Antibody Fv variants against a Bacteroidales DUF3791 domain-containing protein

Target, the DUF3791 domain-containing protein: MKEEDKLLEFIIFCVESTAARLRRCGSDVYRKMKETGALEHYVKPYYDTLHTQGETYIVDSLLEYIFYRDARWLPDGYQPHHLTKEGGEKC

Starting Fv: VH: QVQLQQSGPRLVRPSQTLSLTCAISGDSVDSPAEIWSWIRQSPSRGLEWLGRTIYNIKWLNDYAVSVKSRITVNPDTSRNQFTLQLNSVTPEDTALYYCAREALEGYHWYLAYWGQGTLVTVSS VL: QSALTQPASVSGSPGQSITISCTGTSSDIGYSDGVTWYQQHPDKAPKVLLYYVSKRPSGVSSRFSGSKSGNTASLTISGLQAEDQADYHCSSSGLSGFPVFGGGTKLTVL

Co-folded model of the target and the binder:
């Protein structure tokens, strides 16, 4: 599979996994990822590291990225990992 | 206001490792989803982006293809700084090196805060 | 050689307008409006002048304007002043997400 095809497949995975987590349309998630820079300045640049991670981390990291750029788009009560400090566990 | 202060050697011999440090004030190197970068400038190649690091639950790196096999960018949260390490240098690595922090304005990224620059000469 | 092509130098007299071009490909300049211009005075770090083709950060004079057509972005400086004498660099992050730069243009104010 060519490098561009692998990146596209990973982008689709990111969008679909995040959409499933948030119970939102994939098109809305994709649009938000573009608007916040999550697609162009996070997913694409860090593909080499991100695609080897588990789904939970990938989705958590996308939500964290979006939180600091457009927190109101995320569900009420979303807790960013930074506020729990030191890689804290969810309560 | 973010300020970036660079330090490191000005002369490095061929085949050695170039190490530069960027100390940060007015922000934390592990501020969530903030991007910390190294860029260099030479007369022959102009400005050239080298690599960046981001803290997003974990530390992630992204490196330019031209230097990927030789570069490491390391954050240091205890000293609030990040370093550039470039291995196996040649005279082609002679350049003015900058650290920088990216900023987002209306969904568009640019290098908003720059260190003062460190001229590094690679010569015997 | 630079990924983006700029003229090596341009010159103008005080009060004139000048334009600096930045030409790339459909994979960078032509891919998106993620085009940035930096101004660099001697012995100083680059400073953002325009981003997203034409947007100005706070504190940047309206004498600086930008445009893009196809694979070419342009920086226009109107009402040239002596302090505009500097190097100007264009940048695009393009399809790959990696920033690439032009070779720089030295502006001389006569």
């Amino acid at each position: 599979m060519k490098e561009e095809d692998k990146l596209l497949e990973f982008i689709i995975f990111c969008v679909e996994s995040t959409a499933a987590r948030l119970r939102r349309c994939g098109s809305d998630v994709y649009r938000k990822m573009k608007e916040t820079g999550a697609l162009e300045h996070y997913v694409k640049p860090y593909y080499d590291t991100l695609h080897t991670q588990g789904e939970t981390y990938i989705v958590d990291s996308l939500l964290e990225y979006i939180f600091y750029r457009d927190a109101r788009w995320l569900p009420d009560g979303y807790q960013p990992h930074h506020l729990t400090k030191e890689g804290g566990e969810k309560c | 206001q973010v300020q970036l202060q660079q330090s490191g050697p000005r002369l490095v011999r061929p085949s050695q490792t170039l190490s530069l440090t960027c100390a940060i004030s007015g922000d934390s190197v592990d501020s969530p989803a903030e991007i910390w970068s190294w860029i260099r400038q030479s007369p022959s190649r102009g400005l050239e982006w080298l690599g960046r690091t981001i803290y997003n639950i974990k530390w992630l790196n992204d490196y330019a293809v031209s230097v990927k096999s030789r570069i490491t960018v390391n954050p240091d949260t205890s000293r609030n700084q990040f370093t550039l390490q470039l291995n196996s240098v040649t005279p082609e690595d002679t350049a003015l090196y900058y650290c920088a922090r990216e900023a987002l304005e209306g969904y568009h990224w640019y290098l908003a805060y720059w260190g003062q620059g460190t001229l590094v000469t690679v010569s015997s | 050689q630079s990924a983006l092509t700029q003229p090596a130098s341009v010159s103008g007299s005080p009060g004139q307008s000048i334009t600096i071009s930045c030409t790339g490909t459909s994979s960078d300049i032509g891919y998106s409006d993620g085009v940035t211009w930096y101004q660099q005075h001697p012995d100083k770090a680059p400073k953002v002048l325009l981003y997203y083709v034409s947007k100005r950060p706070s504190g940047v004079s309206s004498r600086f304007s930008g445009s893009k057509s196809g694979n070419t972005a342009s920086l226009t400086i109107s009402g040239l002043q002596a302090e505009d004498q500097a190097d100007y660099h264009c940048s695009s992050s393009g399809l790959s997400g990696f920033p690439v730069f032009g070779g720089g243009t030295k502006l001389t104010v006569l």

The site combines aromatic and acidic residues on the target's helices, including His41, Tyr42, Asp48, Tyr57, Glu64 and Tyr65, with loop residues such as Pro45, Tyr46 and Gln53. In the starting design, CDR-H2 lies across target Tyr42, Tyr46 and Tyr57, CDR-H1 meets Tyr65, Tyr68 and Arg69, CDR-H3 reaches Glu35 and His41, and CDR-L1 touches Glu40 and Lys44.

HC and LC mark the binder's heavy and light chains, each numbered sequentially rather than by an antibody scheme. All structures and binding effects here are computed, not measured. Each variant is made from and compared with the working design, the best one up to that point.

1. HC R52M, in CDR-H2, sharply decreases predicted affinity. HC Arg52 rests against target Pro45 and Tyr46, but the variant cannot be placed reliably, so its contacts are unknown. Methionine is also long and flexible, which suggests that arginine's flat, charged guanidinium group supplies something that length alone does not. Arginine stays.

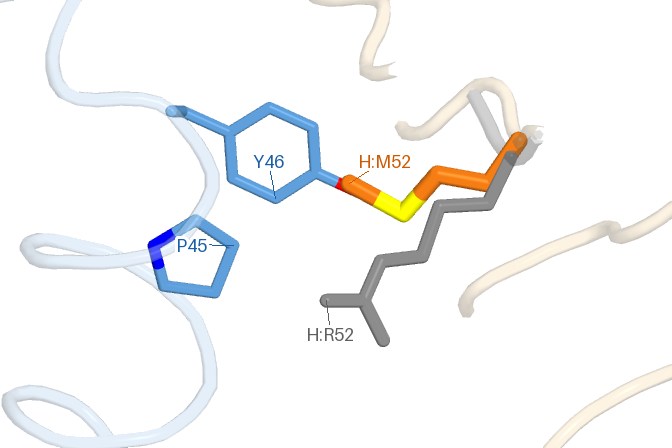
HC R52M laid onto the working design's pose, with the old side chain in gray, the new one in orange, and target Pro45 and Tyr46 in blue. Each close-up shows one of several predicted models, with close polar atoms joined by dashes; the text follows the consensus of the predictions, so the two can differ.

2. With HC K58R, in CDR-H2, predicted binding is essentially unchanged. Like lysine, arginine hydrogen-bonds to target Gln53 and lies against Tyr57. Both offer a long aliphatic stem ending in a hydrogen-bond donor, which probably makes them interchangeable here. The working design keeps lysine.

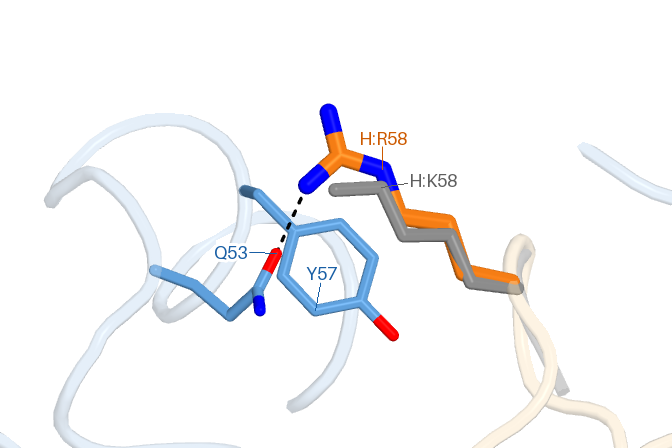
HC K58R beside target Gln53 and Tyr57.

3. Combining HC R52I with LC Y31W reduces predicted binding. The original residues contact target Pro45 and Tyr46, and Glu40 and Lys44, respectively, and the variant has no dependable pose. Isoleucine is shorter than arginine, and tryptophan lacks tyrosine's hydroxyl. Variant 1 makes the HC edit a plausible cause, but the effects cannot be separated, and neither edit is kept.

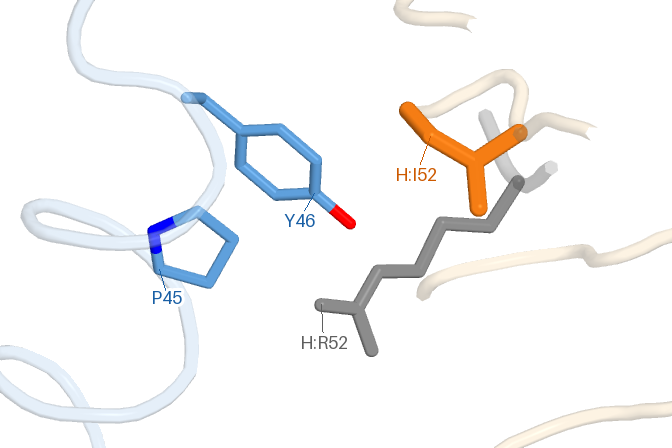
HC R52I with target Pro45 and Tyr46.

4. LC Y31K, in CDR-L1, leaves predicted affinity about level. The tyrosine hydrogen-bonds to target Glu40 and Lys44, whereas lysine finds no lasting partner. Those bonds apparently add little, as is common where water competes for polar groups. The edit is not carried forward.

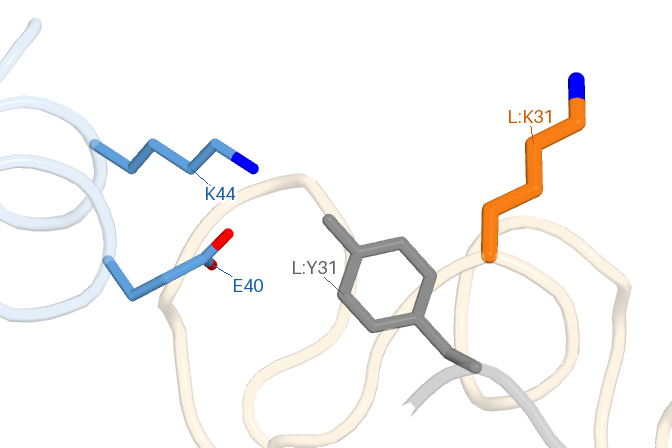
LC Y31K near target Glu40 and Lys44.

5. Under HC A33W and HC W109T together, the modelled interface deteriorates severely. In CDR-H1, HC Ala33 touches target Tyr65 and bonds to Arg69 through its backbone; in CDR-H3, HC Trp109 leans on target His41. No trustworthy placement emerges for the variant. Crowding at the first position or lost packing at the second could be responsible, and both edits are dropped.

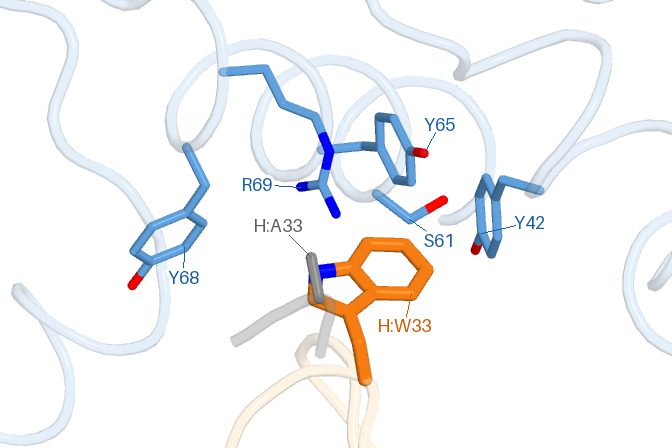
HC A33W among target Tyr42, Ser61, Tyr65, Tyr68 and Arg69.

6. HC D30I makes no appreciable difference to predicted binding. Neither side chain at this CDR-H1 position steadily engages the target. Elsewhere, HC Tyr107 gains a hydrogen bond to the target Glu35 backbone and LC Leu95 meets target Glu4, while HC Leu104 leaves target Arg69. These shifts may offset one another. Aspartate remains.

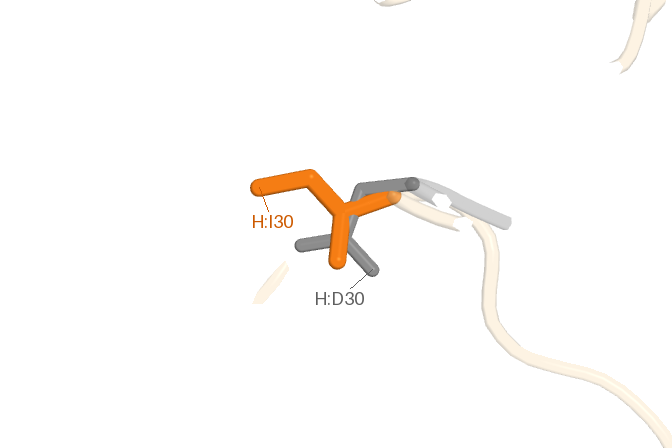
HC D30I, with no target residue close enough to draw.

7. Predicted affinity increases with HC N56L, in CDR-H2. Asparagine hydrogen-bonds to target Tyr42 and the Ser61 backbone. Leucine gives up those bonds, retains packing with target Tyr42 and Glu64 and a backbone bond to Tyr57, and newly reaches Tyr65. A nonpolar side chain seems to suit these aromatic surroundings better than an amide, which is costly to strip of water. This variant becomes the working design.

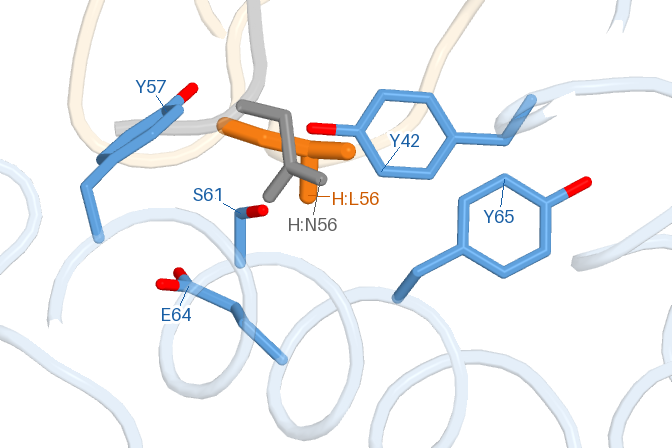
HC N56L among target Tyr42, Tyr57, Ser61, Glu64 and Tyr65.

8. HC L56K with HC E102S greatly reduces predicted binding. The leucine sits against target Tyr42, Glu64 and Tyr65, while HC Glu102 in CDR-H3 only grazes target His41. Burying a charge among the tyrosines is a plausible penalty, but the variant's pose is uncertain and the serine may also contribute. Neither edit is retained.

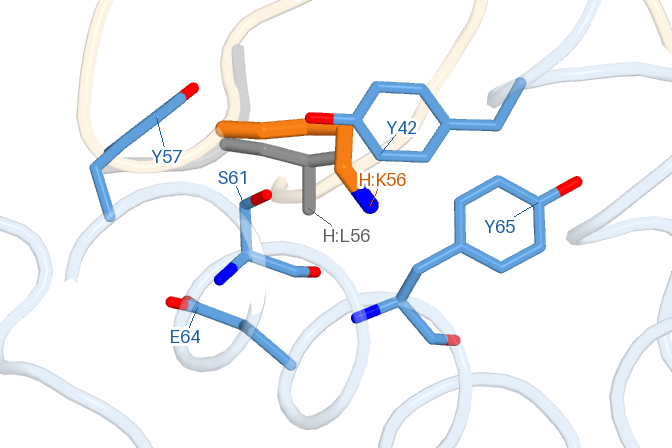
HC L56K laid onto the working design's pose, with target Tyr42, Tyr57, Ser61, Glu64 and Tyr65.

9. HC K58H brings a large decrease in predicted affinity. Histidine still touches target Tyr57 but lacks the Gln53 hydrogen bond that lysine and arginine both make, probably because it has less reach. HC Leu60 also loses target Thr49, and added contacts with target Tyr65 and His41 do not compensate. Lysine is kept.

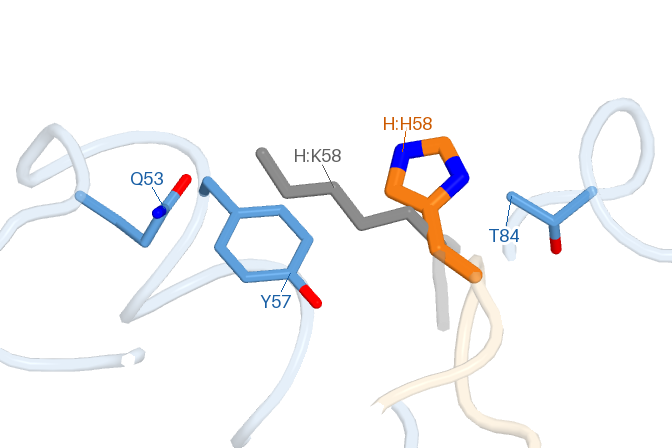
HC K58H with target Gln53, Tyr57 and Thr84.

10. For HC K58R plus HC W109P, predicted binding is about the same. Arginine again preserves the contacts with target Gln53 and Tyr57. Proline stays against target His41 but forfeits tryptophan's packing with Arg69 and hydrogen bond to Tyr65. Since K58R alone is neutral in variant 2, the large indole ring appears dispensable. The working design stands.

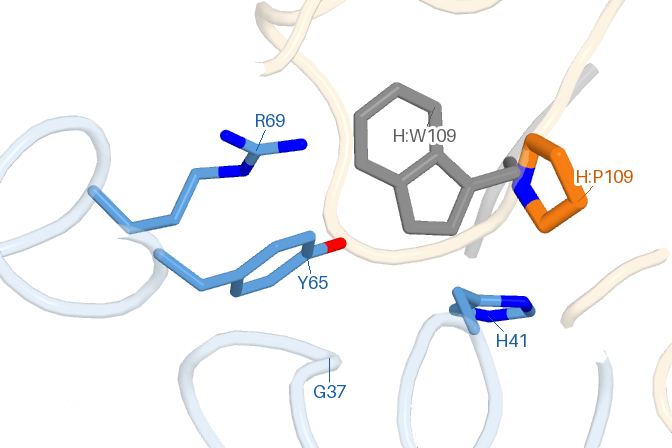
HC W109P near target Gly37, His41, Tyr65 and Arg69.

11. The modelled interface deteriorates badly with HC A33D. Alanine bonds to target Arg69 through its backbone, and although aspartate might seem a natural partner for that arginine, the variant yields no reliable pose. A close backbone approach may leave little room for a larger or charged side chain, a reading that also fits variant 5. Alanine stays.

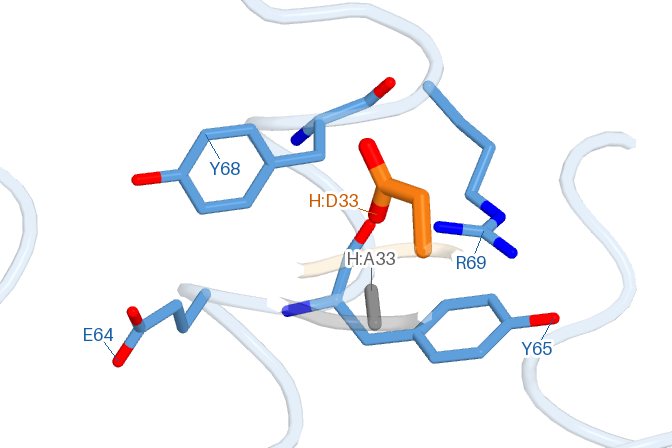
HC A33D laid onto the working design's pose, with target Glu64, Tyr65, Tyr68 and Arg69.

12. HC I57K, in CDR-H2, decreases predicted affinity steeply. Isoleucine lies against target Tyr57, Asp60, Ser61 and His81, and the lysine variant cannot be positioned with confidence. Lost packing may play a part, but nearby acidic residues would ordinarily welcome lysine, so the contacts leave the result unexplained. The edit is set aside.

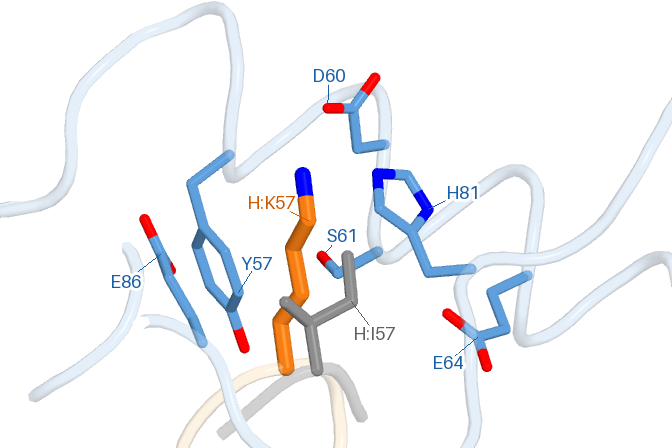
HC I57K laid onto the working design's pose, with target Tyr57, Asp60, Ser61, Glu64, His81 and Glu86.

13. With HC I35S, in CDR-H1, predicted binding is greatly improved. Isoleucine merely brushes target His41 and Tyr46, whereas serine hydrogen-bonds to both. HC Ala33 also gains packing with target Tyr65, HC Tyr107 reaches target Lys34, and the HC Asn61 backbone bonds to target Thr49, although HC Asp62 loses target Pro45. The small hydroxyl side chain probably satisfies the rings' polar groups while letting neighbouring loops settle. The edit joins the working design.

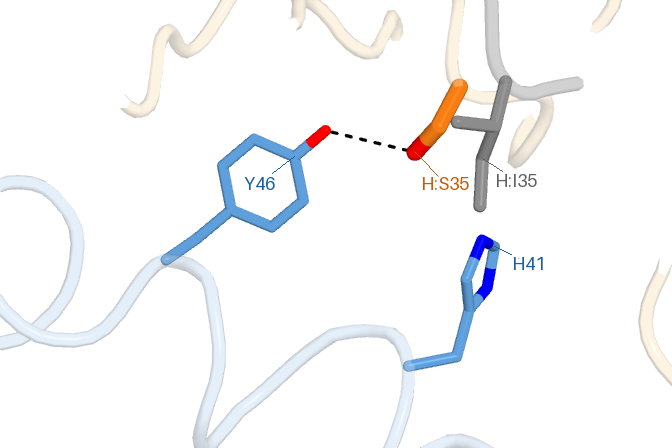
HC I35S beside target His41 and Tyr46.

14. Pairing HC R52F with HC L104H lowers predicted affinity. Phenylalanine keeps arginine's packing with target Pro45 and Tyr46. In CDR-H3, histidine retains target Arg69 but loses leucine's contacts with Gly37 and His41, and the bond from HC Glu102 to target His41 disappears. Either the looser fit around His41 or the missing guanidinium could account for the decline. Both edits are left behind.

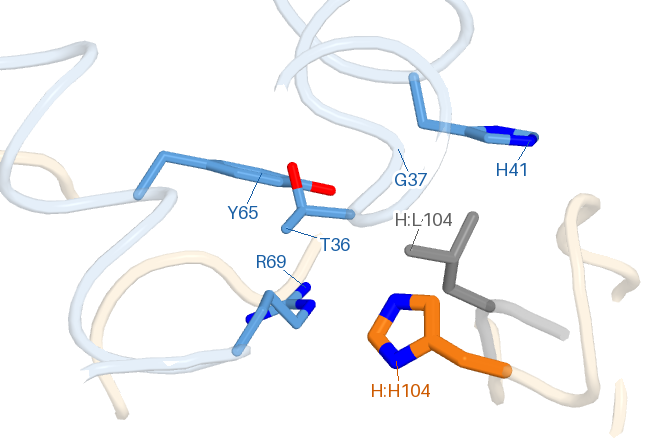
HC L104H among target Thr36, Gly37, His41, Tyr65 and Arg69.

15. HC H108Y together with LC F98K improves the modelled interface. Neither residue at HC position 108, in CDR-H3, holds a target contact. In CDR-L3, lysine replaces an unengaged phenylalanine and forms a salt bridge with target Asp48, which loses its bridge to framework HC Lys68. The HC Thr53 backbone also gains a bond to target Tyr46, and HC Ile57 meets target Glu64. A better-placed charge partner is a reasonable explanation, though neither edit is tested alone. Both are carried forward.

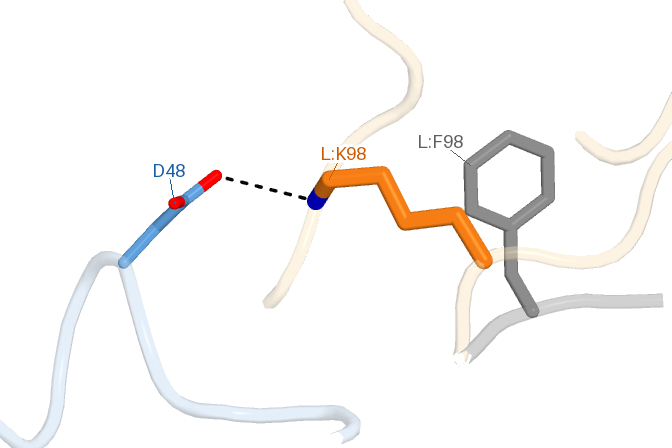
LC F98K with target Asp48.

16. After HC I57E, predicted binding is effectively unchanged. Glutamate keeps isoleucine's contacts with target Tyr57, Asp60, Glu64 and His81, adds Pro80, and hydrogen-bonds to the backbone of His81 and His82. Its own backbone bonds to target Glu64, but the nearby like charges may cancel these gains. Together with variant 12, this suggests that the patch's acidity is a poor guide to what fits. Isoleucine remains.

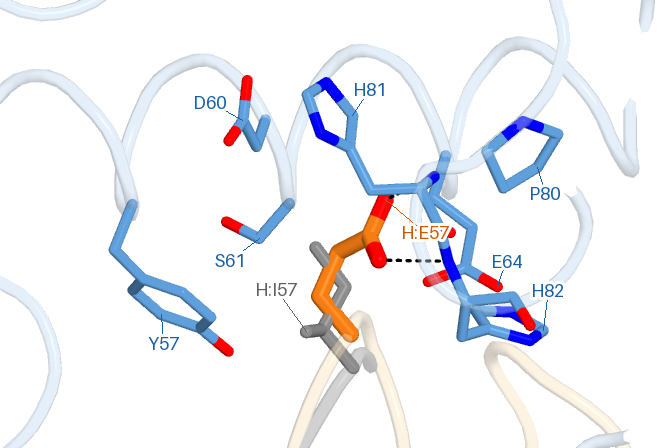
HC I57E with target Tyr57, Asp60, Ser61, Glu64, Pro80, His81 and His82.

17. Predicted affinity falls heavily with HC I54V and HC K58S, both in CDR-H2. Valine keeps target Tyr46 but no longer reaches Tyr42. Serine trades lysine's bond to target Gln53 and packing with Tyr57 for a hydrogen bond to Tyr57. Backbone bonds from HC Thr53 and HC Leu56 to the target vanish too. The Gln53 loss echoes variant 9, but either shortening could loosen the loop, and neither is adopted.

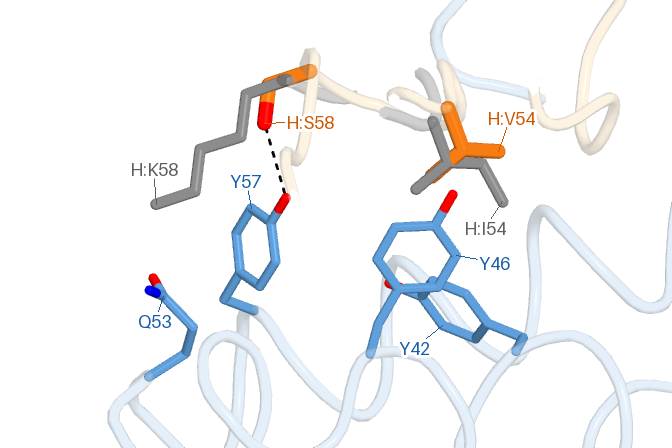
HC I54V and HC K58S with target Tyr42, Tyr46, Gln53 and Tyr57.

The best design overall is variant 15, which carries HC I35S, HC N56L, HC H108Y and LC F98K. Its predicted binding is far better than that of the start, and its interface is modelled with confidence.

Final Fv: VH: QVQLQQSGPRLVRPSQTLSLTCAISGDSVDSPAESWSWIRQSPSRGLEWLGRTIYLIKWLNDYAVSVKSRITVNPDTSRNQFTLQLNSVTPEDTALYYCAREALEGYYWYLAYWGQGTLVTVSS VL: QSALTQPASVSGSPGQSITISCTGTSSDIGYSDGVTWYQQHPDKAPKVLLYYVSKRPSGVSSRFSGSKSGNTASLTISGLQAEDQADYHCSSSGLSGKPVFGGGTKLTVL

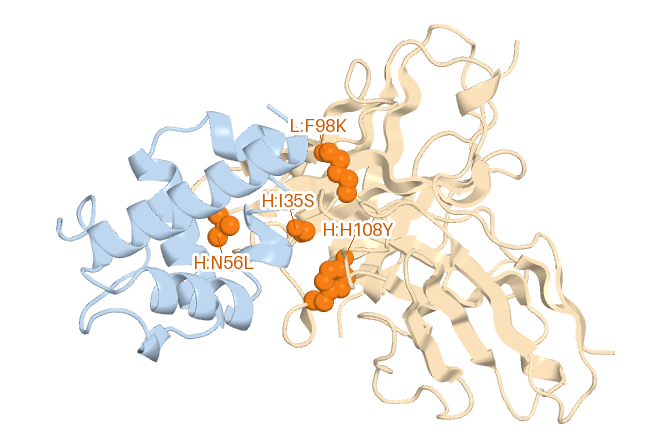
The whole final complex, with the target in pale blue, the binder in pale orange and the side chains that differ from the start as orange spheres.

The predictions favor an interface built on CDR-H2 against the target's tyrosines. HC Ile54, Leu56 and Leu60 provide nonpolar cover for target Tyr42, Tyr46, Tyr57 and Tyr65, with leucine preferred to asparagine at HC 56. HC 52 does best as arginine against target Pro45 and Tyr46, and HC 58 calls for a long donor, lysine or arginine, that reaches target Gln53. In CDR-H1, small residues are favored: alanine at HC 33 beside target Tyr65 and Arg69, and serine at HC 35 bonding to target Tyr46. Lysine at LC 98 opposite target Asp48, tyrosine at HC 108, and HC Glu102 and Leu104 around target His41 are supported only by paired edits.

The predictions argue against methionine at HC 52, histidine at HC 58, aspartate at HC 33 and lysine at HC 57. Paired edits also cast doubt on bulk at HC 33, lysine at HC 56 and shortening HC 54 and 58 together. There is more latitude at HC 30, LC 31 and probably HC 109, and HC 57 accepts glutamate. An opposite charge nearby on the target is not enough reason to add a charged residue at a closely packed position.